# A minibinder on the helix and sheet edge of an NAD(P)H-binding protein

The binder covered two adjoining surfaces of an NAD(P)H-binding protein from Actinomycetes: a largely hydrophobic groove between a helix and a β-sheet, and the exposed edge of that sheet. The binder's helix lay in the groove, a loop crossed the rim, and a strand paired with the edge. All structures and binding outcomes described here were predicted by computation, and none came from an experiment.

Target sequence: MTESPTYLVTGAGGGTAGMSPQVVTRLLDRGEKVRAMVHRDDARADALRAQGAEVIAGDLTNPVDVFAAMSGVTRMFFNMSVSPDYLQATTVVCVAAEELGGLDVLVNMSQMTVSQMTATSTAESKHQRLHWLAERVINWSGVPAVHIRPTVLLENPLFGMLAARSIRETGQLSLP

Starting binder, 64 residues: GRRKHNFTIPLDEKGYAPKKTTFNVIADDLEDAQNAIIDIILEALKLKLLEAPTIDINITVKEQ

Each candidate was made from, and compared with, the best design up to that point, called the reference. Mutations were carried forward only when a candidate became the reference.

## The helix and its charged rim

Candidate 1 combined I37V, L42F, E43I and E51A, and predicted affinity was essentially unchanged. Binder Val37 kept target Met19 but no longer reached Pro150, while binder Phe42 still lay against target Leu27 and Arg30. Binder Glu43's salt bridge to target Arg30 disappeared, and one formed between binder Lys46 and target Glu32, perhaps in compensation.

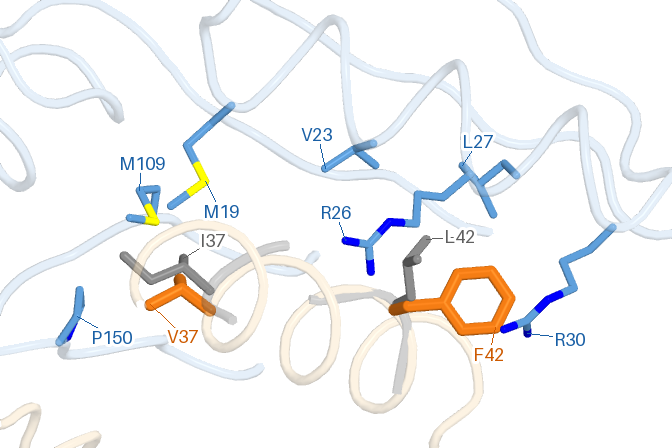
L42F and I37V near target Met19, Leu27, Arg30 and Pro150, with old side chains gray, new ones orange and target residues blue. Throughout, dashed lines are the polar contacts of just the one model drawn; the discussion ignores those that don't recur across predictions.

Candidate 2 carried I38D, A52I and I57D. Predicted affinity decreased sharply, and the binder could not be placed reliably. Binder Ile38 had covered target Met19, Gln22 and Arg26, and binder Ile57 had rested on target Pro150. Burying carboxylates at such sites probably cost too much in lost hydration.

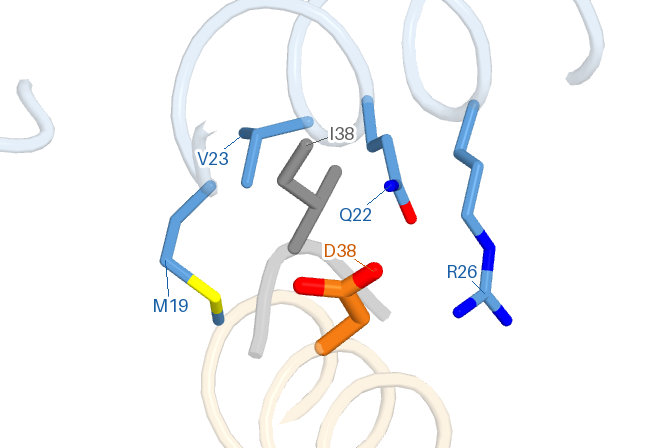
I38D beside target Met19, Gln22, Val23 and Arg26.

## The connecting loop

With L49K and T60V, candidate 3 showed a large increase in predicted affinity and became the reference. Binder Leu49 had touched target Val105, Pro144 and Ala145. The lysine left this patch, and binder Leu50 took over part of it. Binder Val60 met target Glu155 as threonine had. Valine suits a β-strand and lysine suits solvent, but the contacts did not explain so large a gain.

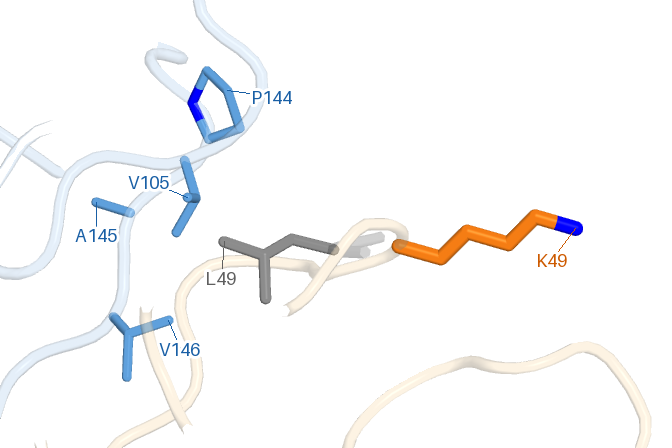
L49K near target Val105, Pro144, Ala145 and Val146.

Candidate 4 introduced L50I, I57T and V61N, and predicted affinity decreased greatly. Binder Ile50 spread further, reaching target Val105 and Val146. However, binder positions 57 and 61 lost their backbone hydrogen bonds to the sheet and their hold on target Pro150 and Leu154. The polar replacements probably loosened the strand.

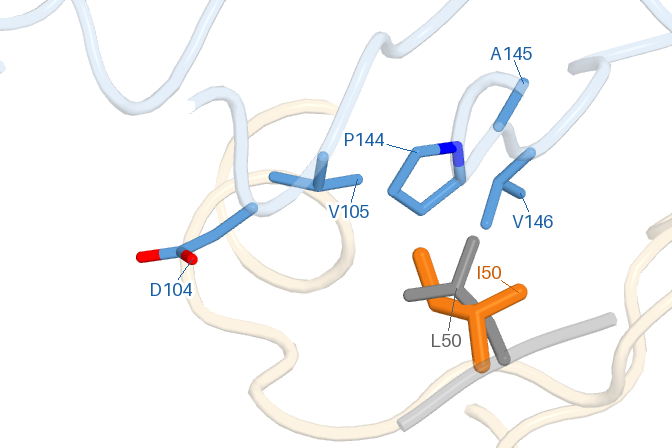
L50I beside target Val105, Pro144, Ala145 and Val146.

D39A and K49L, in candidate 5, decreased predicted affinity. Binder Leu49 reclaimed target Pro144 and Ala145 from binder Leu50, while binder Ala39 could not keep the salt bridge to target Arg26. Since the loop merely traded leucines, the missing charge pair was a plausible cause, though it was not tested alone.

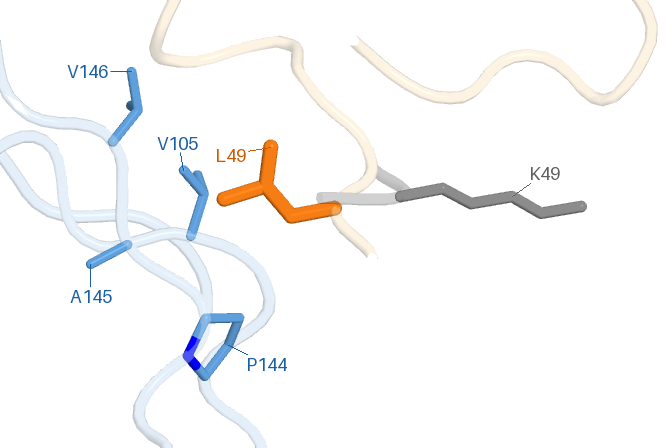
K49L near target Val105, Pro144, Ala145 and Val146.

## The groove and the neighboring strand

Candidate 6 brought L30V, I38L and N58S. Predicted affinity increased, making it the reference. Binder position 30 moved from target Leu154 to Leu173 and Leu175, and binder Ser58 settled against target Met112, which asparagine had only grazed. Binder Leu38 kept most of isoleucine's partners, and binder Asn35 gained a hydrogen bond to target Arg26. The modelled strand also lay two residues out of its earlier register, placing binder Ile57 against target Val146 and Ile148. No single mutation could be credited.

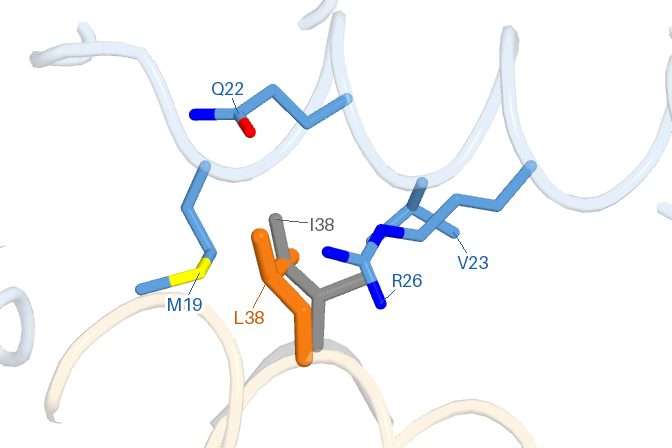
I38L beside target Met19, Gln22, Val23 and Arg26.

Candidate 7 combined I41Y, A44W, V61F and E63I. A steep decrease in predicted affinity followed, with no dependable binding arrangement. Binder Ile41 had faced target Phe77 and Ile148, and binder Ala44 had faced target Val107. Large aromatic rings probably overfilled this floor of the groove, although the other mutations may have contributed.

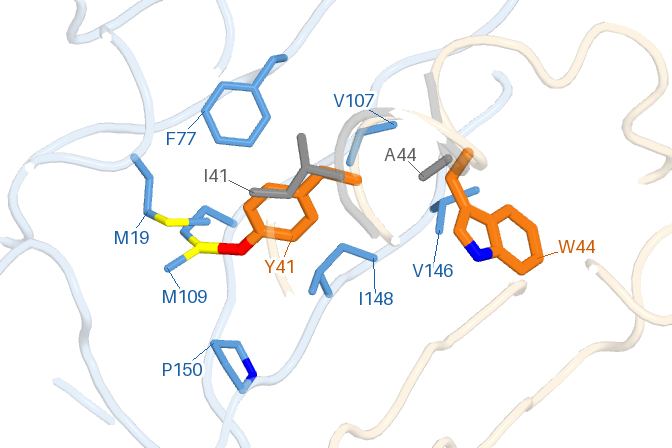
I41Y and A44W among target Met19, Phe77, Val107 and Ile148.

In candidate 8, I37M, L45A and I57V decreased predicted affinity. Binder Leu45 had filled a pocket lined by target Tyr7, Leu27, Met76, Phe77 and Val107, whereas alanine kept only the backbone hydrogen bond to target Arg75. Binder Met37 retained its partners, and binder Val57 moved to target Pro150 as the pose shifted. The emptied pocket seemed the likeliest cause.

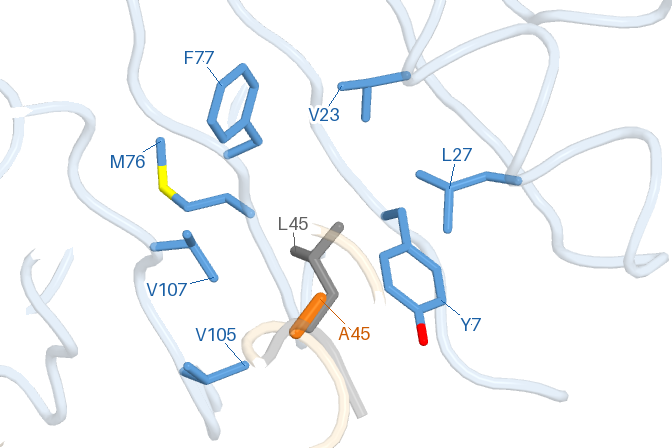
L45A among target Tyr7, Leu27, Met76, Phe77 and Val107.

Candidate 9 restored two starting residues through L38I and K49L, and predicted affinity decreased sharply. Binder Ile38 touched target Met19, Gln22 and Arg26 just as leucine had, and binder Leu49 displaced its neighbor from target Pro144. Hydrogen bonds from binder Asn35 to target Arg26 and from binder Thr54 to target Asn139 were lost. These modest changes hardly accounted for the size of the decrease.

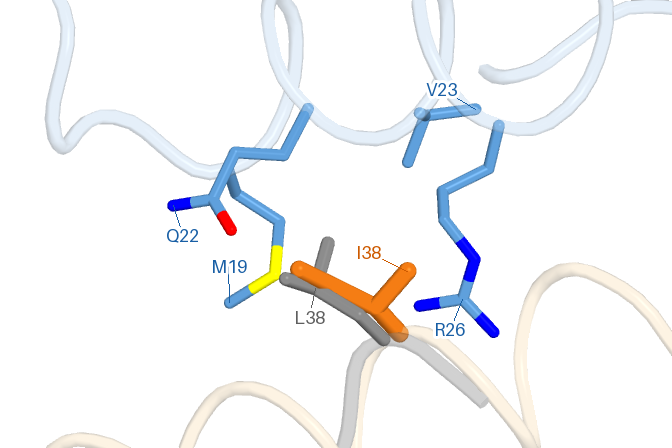
L38I beside target Met19, Gln22, Val23 and Arg26.

A33M, L45M, I59A and K62R gave candidate 10 a large decrease in predicted affinity. Binder Met45 reached the same pocket residues as leucine, and binder positions 33 and 62 lost only marginal contacts. Binder Ala59, however, gave up target Pro150 and the backbone pairing with target Arg149 and Thr151, and the binder moved. Alanine, small and a poor strand former, may have weakened the sheet junction.

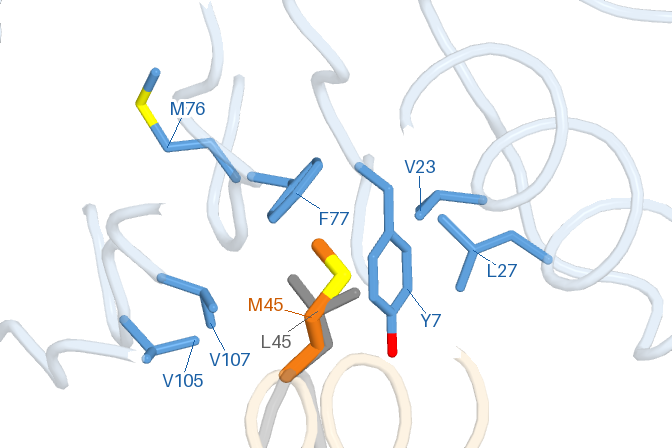
L45M among target Tyr7, Leu27, Met76, Phe77 and Val107.

Candidate 11 carried A33D, P53A, V60I and V61F, and its predicted affinity decreased. Binder Val61 had lain on target Val152 and paired with target Thr151 and Leu153. In the altered pose, binder Phe61 and Ile60 instead met target Gly160 and Ala164, suggesting that this end of the strand had left the sheet edge. Binder Asp33 made only glancing contact, and binder Ala53 added pairing with target His147.

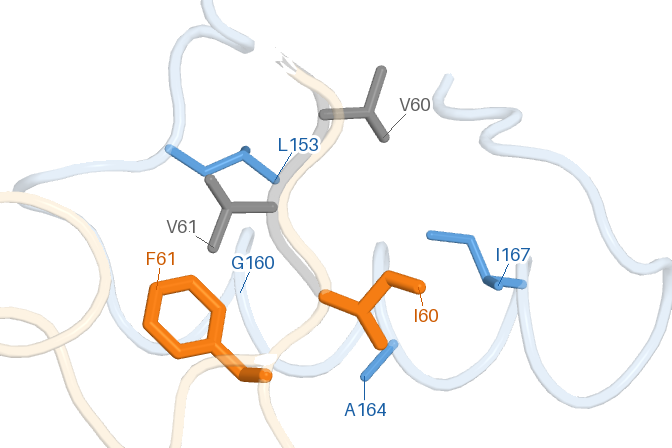
V61F and V60I near target Leu153, Gly160, Ala164 and Ile167, with the old binder laid onto the new pose.

For candidate 12, with A33M, N35Q, L45H and V61Q, predicted affinity decreased greatly. Binder His45 stayed in the pocket but lost target Leu27, and binder Gln61 lost its backbone pairing. New contacts from binder Met33 to target Leu153 and binder Gln35 to target Gln22 did not compensate. Polar groups at two hydrophobic sites were the probable liability.

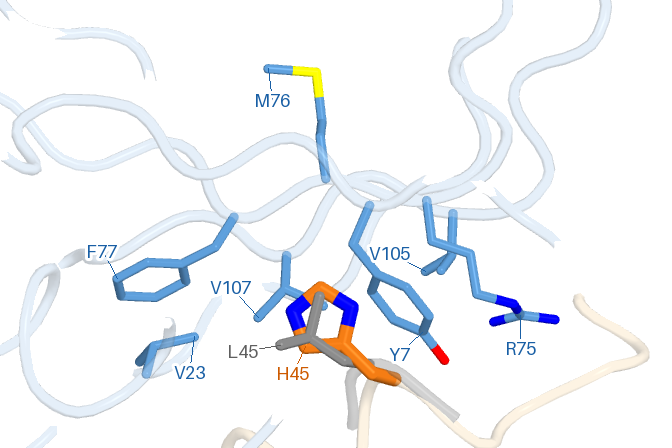
L45H among target Tyr7, Arg75, Met76, Phe77 and Val107.

Candidate 13 introduced I41F, L50I and D56Q, which together strongly decreased predicted affinity. Binder Phe41 added target Met19, Val23 and Met109 to its neighbors, and binder Ile50 also reached further, but the pose changed and binder Ile37 left target Pro150. Binder Gln56 replaced the salt bridge to target Arg149 with a hydrogen bond. The ring's wider reach may have reflected crowding more than fit.

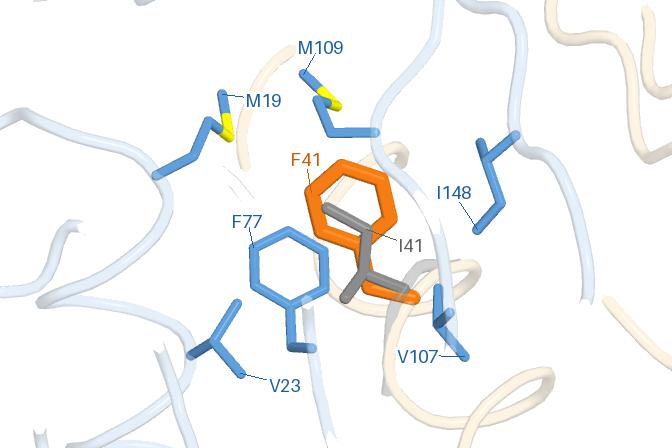
I41F among target Met19, Val23, Phe77, Met109 and Ile148.

## The sheet edge

L47V, I55V and E63D left the predicted affinity of candidate 14 about level, and the reference stood. Binder Val47 kept the backbone hydrogen bond to target Arg75. Binder Val55, β-branched like isoleucine, preserved both strand pairing and contact with target Val146. Binder Asp63 let go of target Leu153 through Glu155, suggesting that this end contributed little.

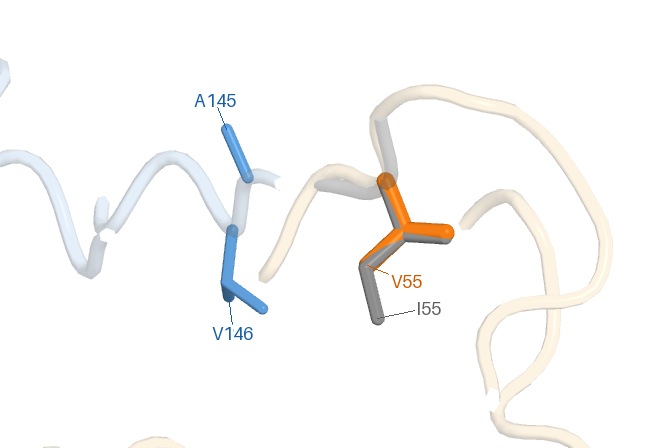
I55V beside target Ala145 and Val146.

Candidate 15 paired L50K with S58K, and predicted affinity decreased steeply. Binder Lys58 still touched target Met112 and added Thr151, but binder Lys50 abandoned target Pro144 and Ala145. With lysine at both 49 and 50, the binder had neither leucine available for that patch, a likely contributor to the loss.

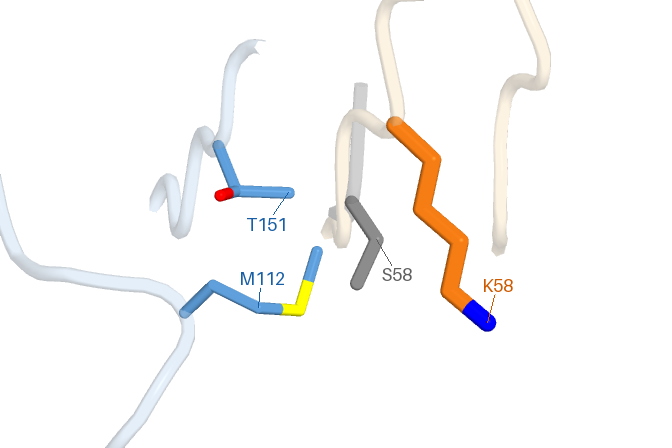
S58K near target Met112 and Thr151, with the old binder laid onto the new pose.

Candidate 16, bearing L50Y, P53A, I57Y and E63R, showed a large decrease in predicted affinity. Binder Tyr50 kept the loop contacts, and binder Ala53 paired with target His147 in a shifted pose. Binder Tyr57 lost target Val146, Ile148 and its backbone pairing, while binder Arg63 disengaged. Tyrosine was probably too bulky for the place isoleucine had occupied.

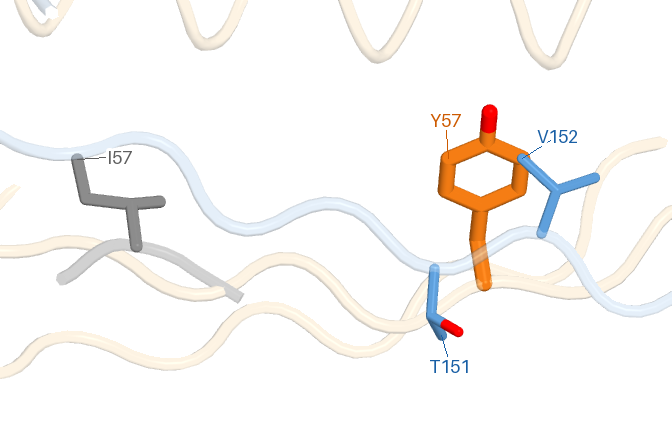
I57Y near target Thr151 and Val152, with the old binder laid onto the new pose.

Candidate 17 contained D56A and V61L, and predicted affinity decreased. Binder Leu61 kept target Val152, added Leu154 and paired further along the edge. Binder Ala56 touched target Met112 but forfeited the salt bridge to target Arg149. That loss may have outweighed any relief from removing an acid near target Glu135.

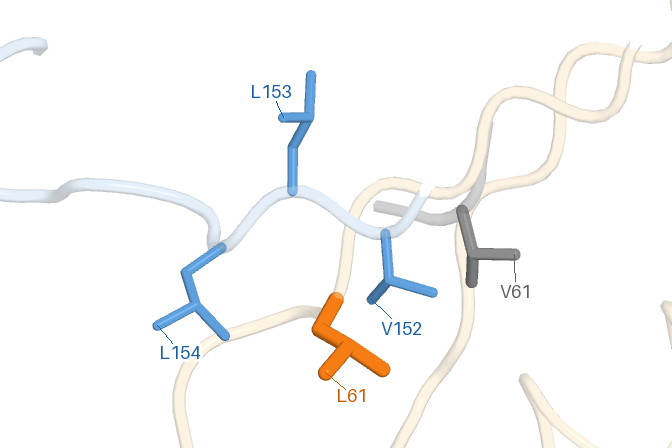
V61L beside target Val152, Leu153 and Leu154, with the old binder laid onto the new pose.

## Helix, loop and strand together

Candidate 18 combined L38I, K49L, P53A and T54S. Predicted affinity increased, and it became the reference. Binder Ile38 kept leucine's partners, and binder Leu49 covered target Pro144 and Ala145. Binder Ala53, which has the backbone NH that proline lacks, paired with target His147 as well as Ala145. Binder position 54 moved from target Asn139 to Arg149, and the strand regained its starting register.

Because L38I and K49L alone had fared badly in candidate 9, the difference lay with P53A and T54S, perhaps through an easier passage from loop to strand. Neither was tested singly, and P53A had also appeared in two rejected candidates.

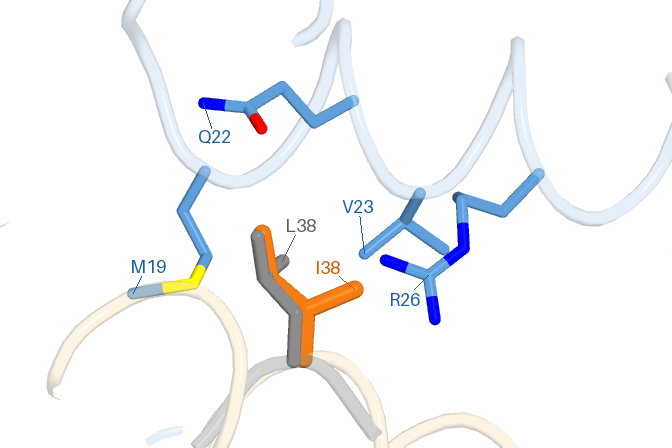
L38I near target Met19, Gln22, Val23 and Arg26.

Candidate 19 carried D39E, L45H and I59E. Predicted affinity decreased greatly, and no trustworthy complex emerged. Binder Asp39 had formed a salt bridge with target Arg26, binder Leu45 had filled the pocket, and binder Ile59 had covered target Val152. Making the latter two sites polar was probably more damaging than lengthening the acid.

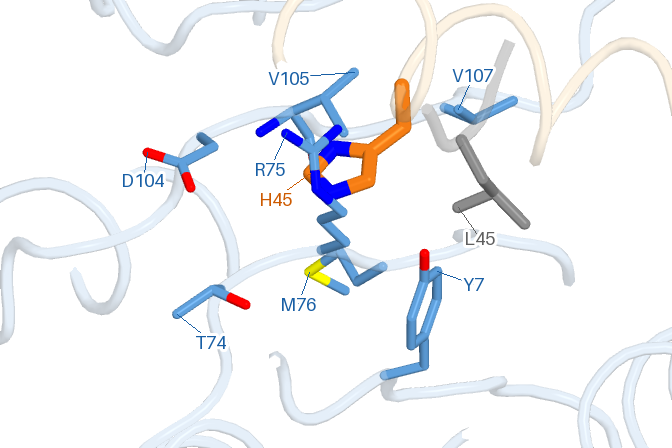
L45H near target Tyr7, Arg75, Met76 and Val107, with the variant laid onto the earlier design's pose.

## The interface as a whole

Candidate 18 was the best design overall, with a confidently modelled interface and a large increase in predicted affinity over the start. Its net mutations were L30V, P53A, T54S, N58S and T60V.

Final binder: GRRKHNFTIPLDEKGYAPKKTTFNVIADDVEDAQNAIIDIILEALKLKLLEAASIDISIVVKEQ

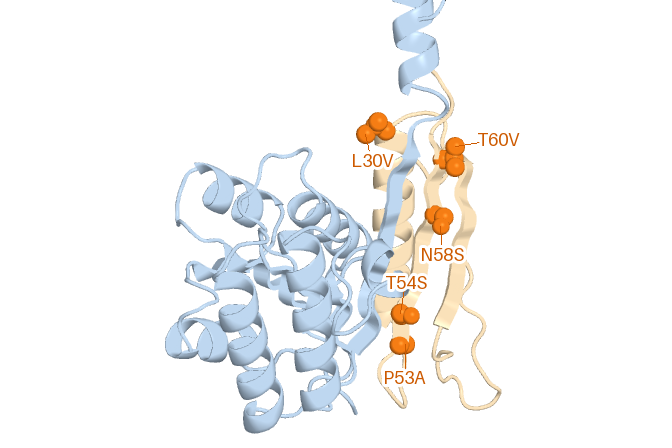
The whole final complex, with the target pale blue, the binder pale orange and side chains that differ from the start as orange spheres.

Since mutations always came in groups, the preferences at single positions remained inferences. In the groove, the predictions favored medium-sized aliphatic side chains at binder positions 37, 38 and 41, a small one at 44, and leucine at 45 for the pocket around target Tyr7 and Phe77. They favored a leucine at binder position 49 or 50 over target Pro144 and Ala145, the choice depending on the surrounding sequence. Binder aspartates at 39 and 56 complemented target Arg26 and Arg149.

Along the sheet edge, the predictions favored continuous backbone pairing, supported by β-branched hydrophobic residues at binder positions 55, 57, 59 and 61, with alanine and serine at 53 and 54 alongside Ile38 and Leu49. They disfavored polar or charged groups at the hydrophobic anchors, alanine at 45 or 59, lysines at both 49 and 50, and aromatic bulk at 41, 44, 57 or 61.